Q: The target is an acetyltransferase (GNAT) family protein from Bacilli.

Target sequence: MNMEMRNGTLEDVEGMMQIINRARNKLAASGSPQWSDEDTPKEEDIRREVEKGNNYLFTINEQIIGTAIITNEEEPAYSSIRYGDWDTSQEDNYATIHKFAINPDINGKGYGKMFMKLLLFMCEEKGIKEIRIDTHPKNRAMQHVILSAGFKFKGIIQLPFENGERYAYQLFLT

Starting minibinder: MLLGRAILSFPDGTRIKIDLYPDDDDDDDDDFDVRITFEDDDDDDDDDDDDDRERRERRLRAFAHDALDLFKDAVRR

A: Every verdict on binding here rests on computed structures and interfaces, with nothing measured.

Q: The first mutant changes the binder's F to Y at position 38 and L to I at 70. Strand residue F38 has no steady target contact, while helical L70 packs against target Y111 and M114. Is it at least as good as the start?

A: It is predicted to be far better, and becomes the incumbent. I70 keeps those neighbors and adds target M3, while Y38 stays off the interface. Isoleucine's branching may fit this hydrophobic patch better, though neither change is tested alone.

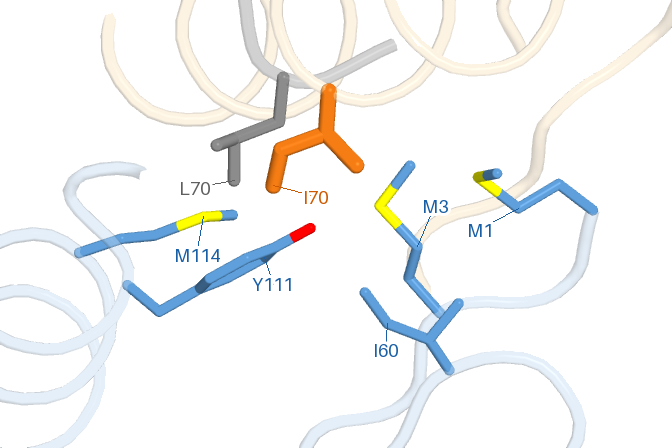
L to I at 70 near target M3, Y111 and M114, with the old side chain gray, the new orange and target residues blue. Here and below, any dashes link polar atoms that lie close in one sampled model; the discussion ignores those that don't recur across predictions.

Q: Next come L to A at 8 and R to L at 56. Strand residue L8 touches target M3; helical R56 touches target F121 and forms a salt bridge with E125. Would these changes mature affinity?

A: No, predicted affinity erodes badly. No reliable pose emerges, so new contacts cannot be read. Losing hydrophobic bulk, the charge pair or both could be responsible.

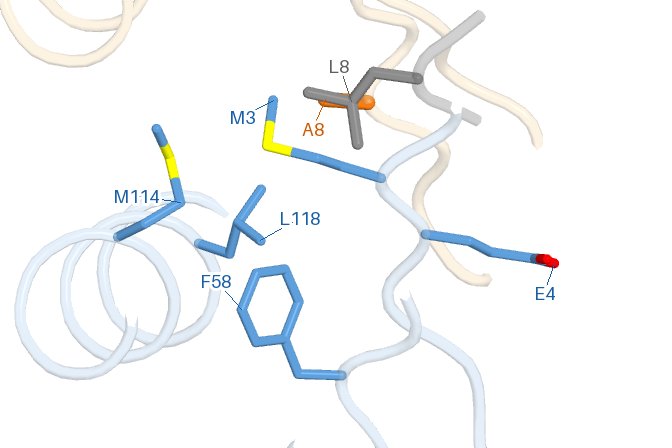
L to A at 8, with target M3, M114 and L118.

Q: What is the net effect of P to E at 11, a loop residue resting on target M5 and M122, with R to K at 56, the partner of target E125?

A: A large predicted loss. E11 only grazes target M5, R6 and N7, K56 makes no lasting contact, and binder S9 loses its backbone hydrogen bond to M5. Proline may brace the strand's end, and lysine may lack arginine's reach.

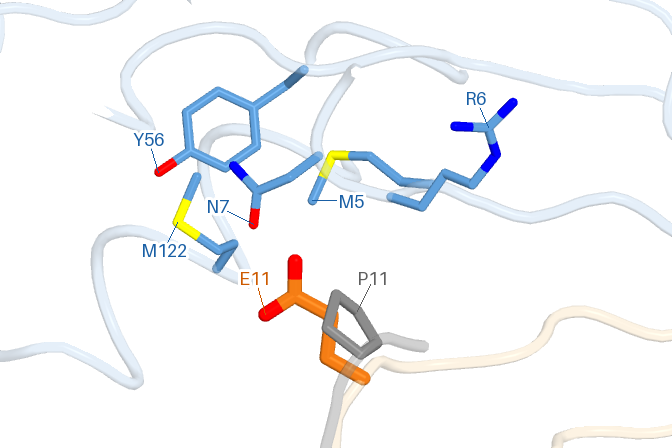
P to E at 11, with target M5, R6, N7 and M122.

Q: Take A to P at 6 and D to M at 66. Strand residue A6 brushes target M1 and M3; helical D66 touches target M114 and pairs with K117. Is the binder likely to be stickier?

A: No, it is predicted to be much less sticky. P6 contacts target M1, and M66 lies against K113, M114 and K117. The K117 salt bridge goes, as does binder R5's backbone bond to M1. Proline, lacking an amide hydrogen, plausibly disturbs the strand.

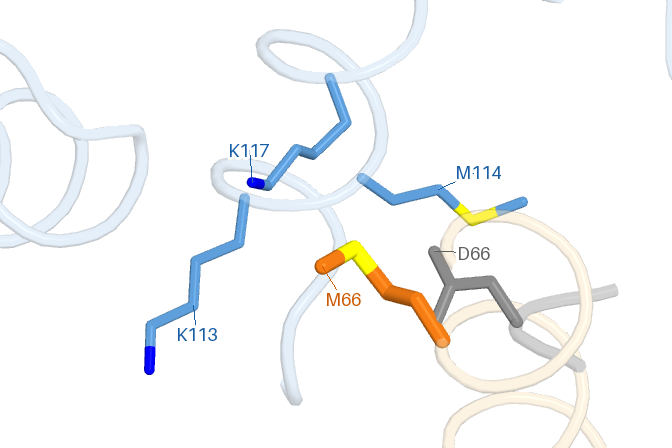
D to M at 66, with target K113, M114 and K117.

Q: Does affinity improve with F to M at 63 and A to V at 67? Both are helical, F63 against target K117, L118 and F121, and A67 against M3.

A: No, predicted affinity drops. M63 keeps the same partners and V67 adds target M114, but binder I70 loses M3 and D66 loses M114. Valine may crowd its neighbors, or flexible methionine may fit less snugly.

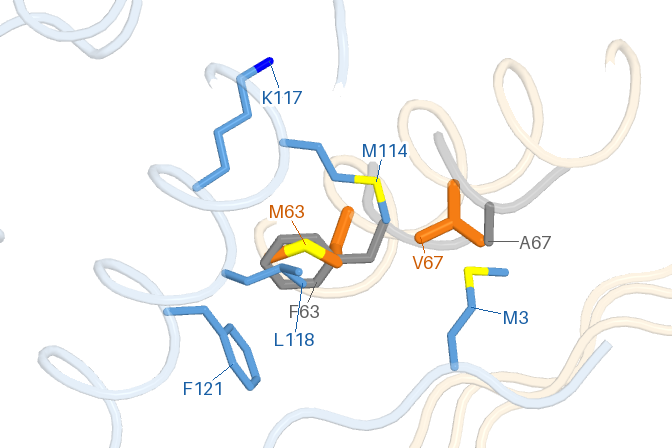
F to M at 63 and A to V at 67, with target M3, M114, K117, L118 and F121.

Q: Now R to K at 5, whose backbone bonds to target M1, and F to W at 63, beside target K117, L118 and F121. Does this match the incumbent?

A: No, it is predicted to fall far short. K5 keeps the backbone bond. W63 shifts to target M3, M114 and L118, hydrogen bonding to M114's backbone but leaving K117 and F121. Binder A67 loses M3, suggesting that the larger ring disturbs the helix's fit.

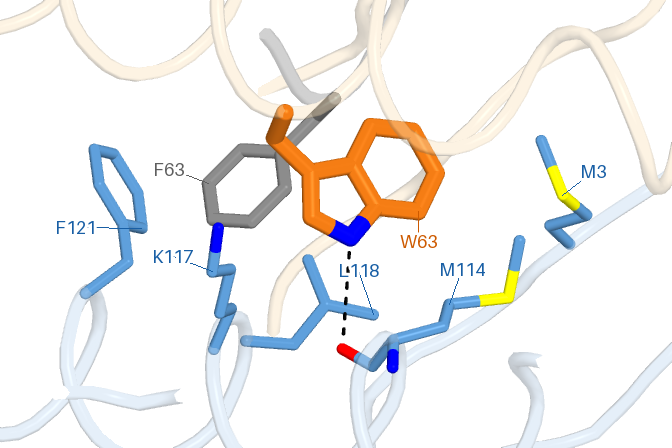
F to W at 63, with target M3, M114, K117, L118 and F121.

Q: Would I to D at 7 and L to V at 68 mature affinity? I7 makes backbone bonds with target M1 and M3; helical L68 has no steady target contact.

A: No, computed affinity erodes sharply. D7 retains the bonds and V68 stays off the target, yet binder F63 loses F121, D66 loses M114 and A67 loses M3. The effect looks indirect, perhaps through the binder's own packing.

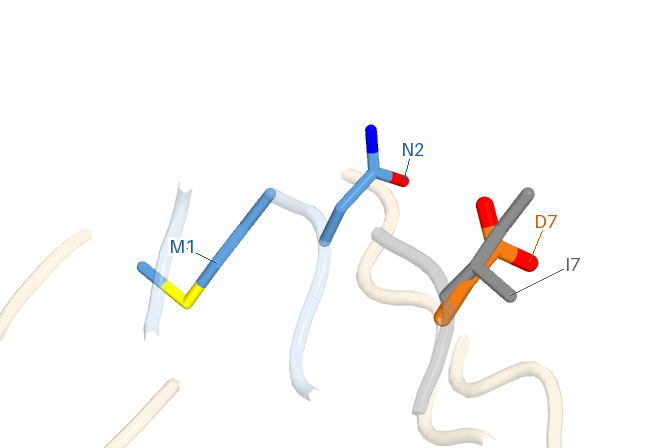
I to D at 7, with target M1 and N2.

Q: What is the net effect of A to D at 62 and F to I at 63? Helical A62 makes no lasting contact, while F63 meets target K117, L118 and F121.

A: A predicted gain, making this the incumbent, with Y38 and I70 carried along. D62 forms a salt bridge with target K117, which binder D66 also engages, and I63 keeps phenylalanine's partners. The added charge pair, the more compact side chain or both may help.

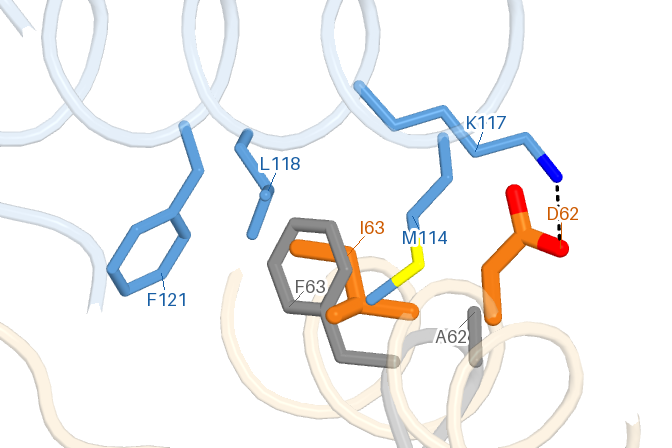
A to D at 62 and F to I at 63, with target M114, K117, L118 and F121.

Q: Are D to S at 66 and F to I at 71 likely to add stickiness? D66 touches target M114 and pairs with K117; helical F71 rests on target M1.

A: Predicted binding is about unchanged, so the incumbent stays. S66 keeps M114 and hydrogen bonds to K117, and I71 still meets M1. Binder D62 may make a salt bridge from 66 dispensable.

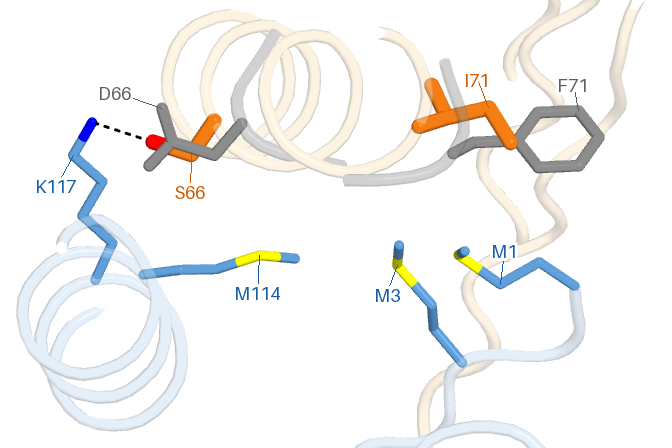
D to S at 66 and F to I at 71, with target M1, M3, M114 and K117.

Q: Does affinity improve with I to D at 7, backbone-bonded to target M1 and M3, plus R to Q at 77, a loop residue without steady target contact?

A: No, predicted affinity holds about steady. D7 keeps its bonds, which need no particular side chain, and Q77 stays clear. That casts suspicion on valine 68 for the earlier loss, although the incumbent has since changed.

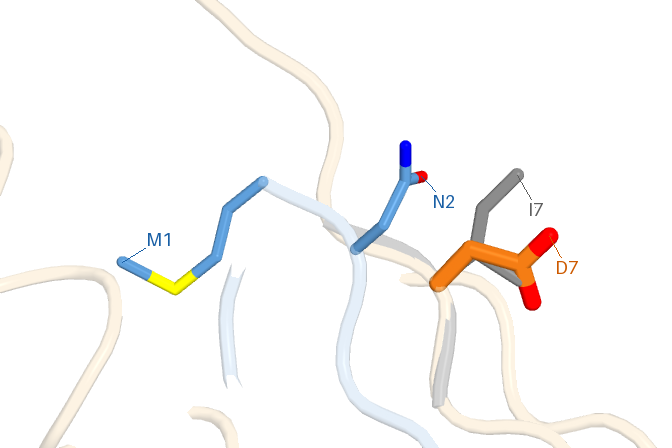
I to D at 7, beside target M1 and N2.

Q: Consider F to L at 10 and I to S at 70. Strand residue F10 lies against target M5, L118 and F121, and I70 against M3, Y111 and M114. Does this equal the incumbent?

A: No, it falls short in the predictions. L10 retains only F121, and S70 trades its packing for a hydrogen bond to Y111. Reduced hydrophobic cover at both sites is the likely cost.

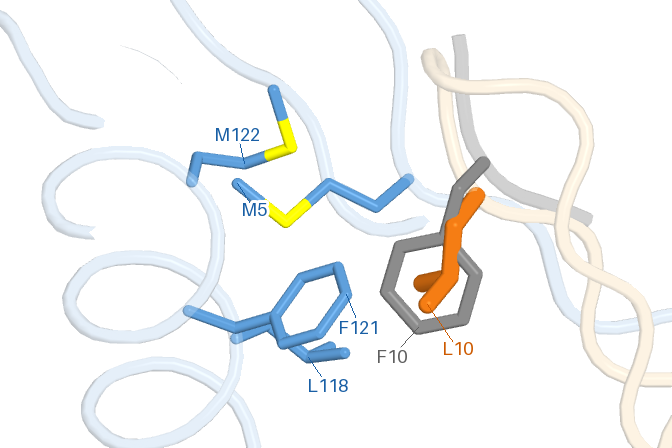
F to L at 10, with target M5, L118, F121 and M122.

Q: Would S to T at 9 and D to G at 43 mature affinity? S9 makes backbone bonds with target M3 and M5; loop residue D43 has no steady target contact.

A: No, modelled affinity stays roughly flat. T9 preserves the bonds and G43 stays off the interface. Threonine suits strands, and the pairing is presumably what matters here.

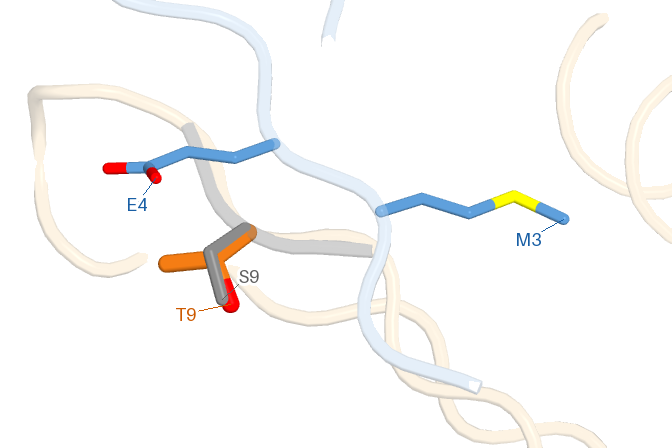
S to T at 9, with target M3 and E4.

Q: What is the net effect of L to M at 8, which touches target M3 and E4, and P to A at 11, which touches M5 and M122?

A: A large predicted loss. M8 moves to target M5, L118 and F121, while A11 merely skims N7. Binder R5 now bonds to M3, and the I7–M1 and S9–M3 bonds disappear. The strand appears to slip out of register, possibly for want of its proline.

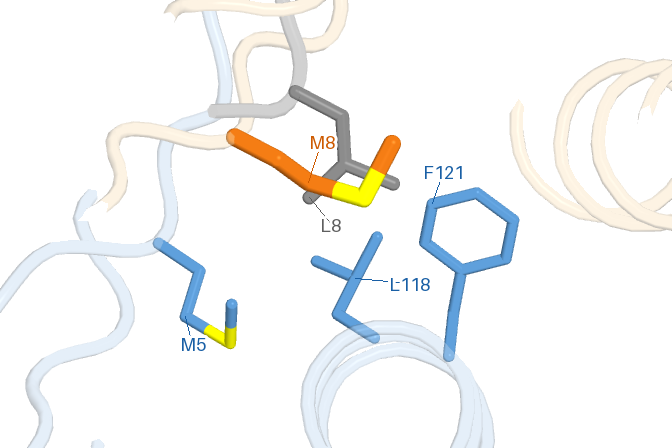
L to M at 8, with the old binder laid onto the new pose beside target M5, L118 and F121.

Q: Is the binder likely stickier with F to Y at 10, against target M5, L118 and F121, and I to S at 70, against M3, Y111 and M114?

A: No, it is expected to be far less sticky, and no dependable pose is found. Serine 70 fared less badly alongside leucine 10, so tyrosine's hydroxyl may be unwelcome among these nonpolar residues.

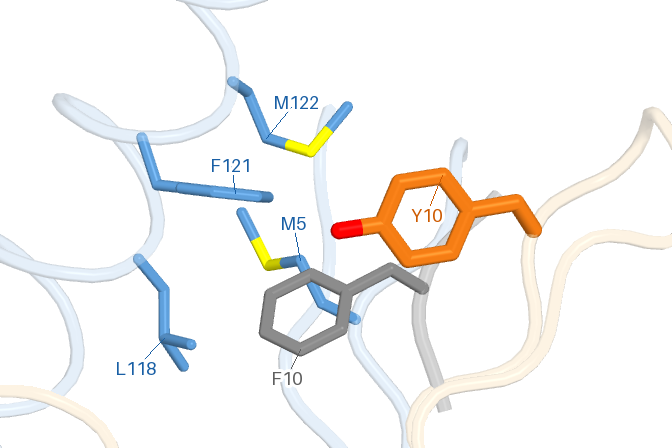
F to Y at 10, with the mutant laid onto the earlier design's pose beside target M5, L118, F121 and M122.

Q: Do D to G at 12 and D to E at 62 improve affinity? Loop residue D12 sits near target E125, a like charge, and D62 pairs with K117.

A: No, predicted affinity is about level. G12 has no steady contact, and E62 only brushes K117. Relieved repulsion might offset the lost salt bridge, or neither may matter much.

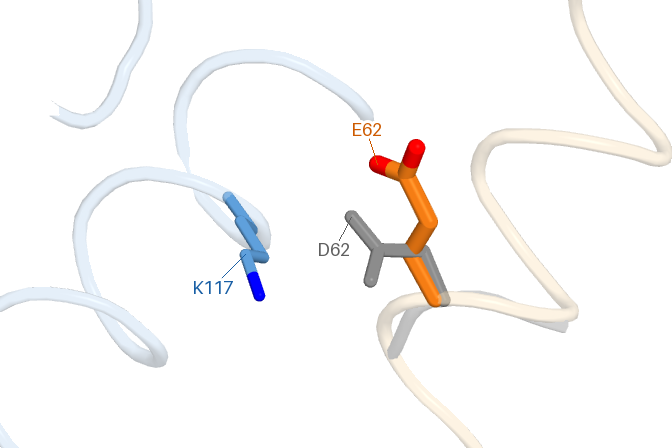
D to E at 62, with target K117.

Q: Next are R to S at 5, backbone-bonded to target M1, and R to K at 59, which sits in the helix, touching target F121 and pairing with E124. Is this as good as the incumbent?

A: Yes, it is predicted to roughly match it, without replacing it. S5 keeps the backbone bond, and K59 leaves F121 but still pairs with E124. Either positive residue seems adequate there.

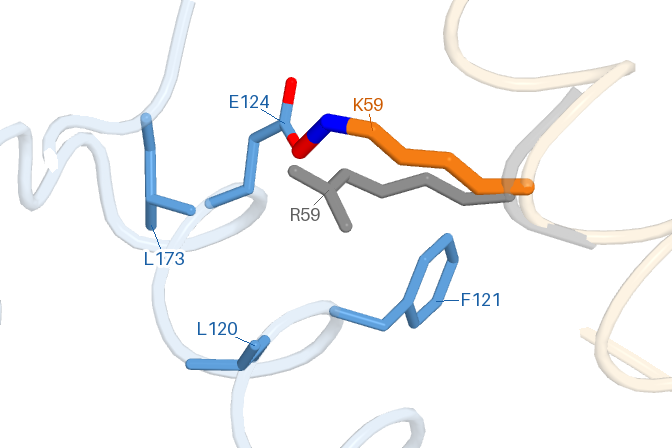
R to K at 59, with target F121 and E124.

Q: Would L to V at 8, against target M3 and E4, and D to T at 12, near target E125, mature affinity?

A: No, computed affinity stays about flat. V8 contacts target M3 and M114, and T12 rests on M122. Valine probably preserves enough hydrophobic packing, and removing the like charge again brings no evident gain.

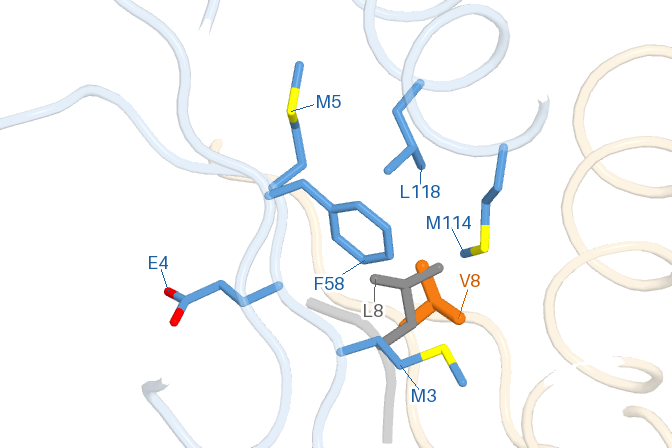
L to V at 8, with target M3, E4 and M114.

Q: What is the net effect of I to D at 7, backbone-bonded to target M1 and M3, with E to R at 57, a helical residue without steady target contact?

A: Essentially none is predicted. D7 keeps its bonds and R57 stays off the target, again suggesting that position 7 works through its backbone.

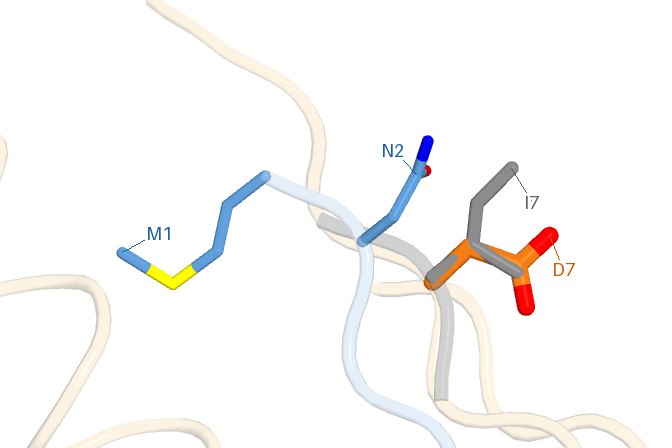
I to D at 7, next to target M1 and N2.

Q: Which design is best overall?

A: The incumbent carrying Y38, D62, I63 and I70, which has a confidently modelled interface and is predicted to bind far better than the start.

Final sequence: MLLGRAILSFPDGTRIKIDLYPDDDDDDDDDFDVRITYEDDDDDDDDDDDDDRERRERRLRDIAHDALDIFKDAVRR

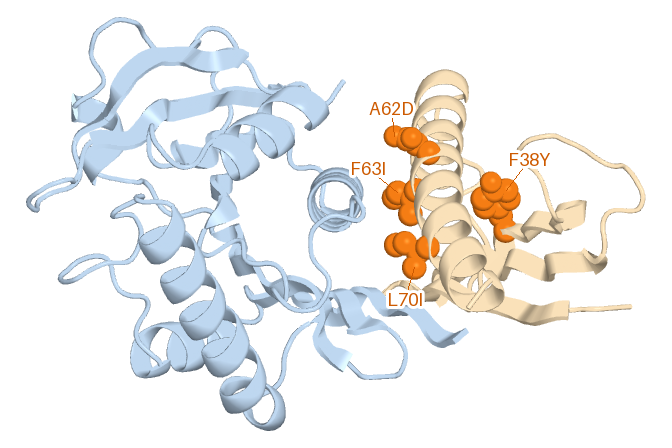
The final complex, target pale blue and binder pale orange, with side chains that differ from the start as orange spheres.

Q: What does this target want from a binder?

A: The predictions favor a strand pairing with target M1, M3 and M5 through the backbone of binder positions 5, 7 and 9, where side chains can vary. They also favor hydrophobic cover for those methionines and target Y111, M114, L118, F121 and M122: leucine or valine at binder 8, phenylalanine at 10, proline at 11, isoleucine at 63 and 70, alanine at 67, and phenylalanine or isoleucine at 71.

Around that patch, the favored designs place binder R56 by target E125, arginine or lysine at 59 by E124, and an aspartate at 62 or 66 by K117.

Since changes came in pairs, the warnings are inferences. The predictions argue against proline at 6, tyrosine at 10, tryptophan at 63, serine at 70, shrinking L8 to alanine or L68 to valine, and replacing P11 or R56.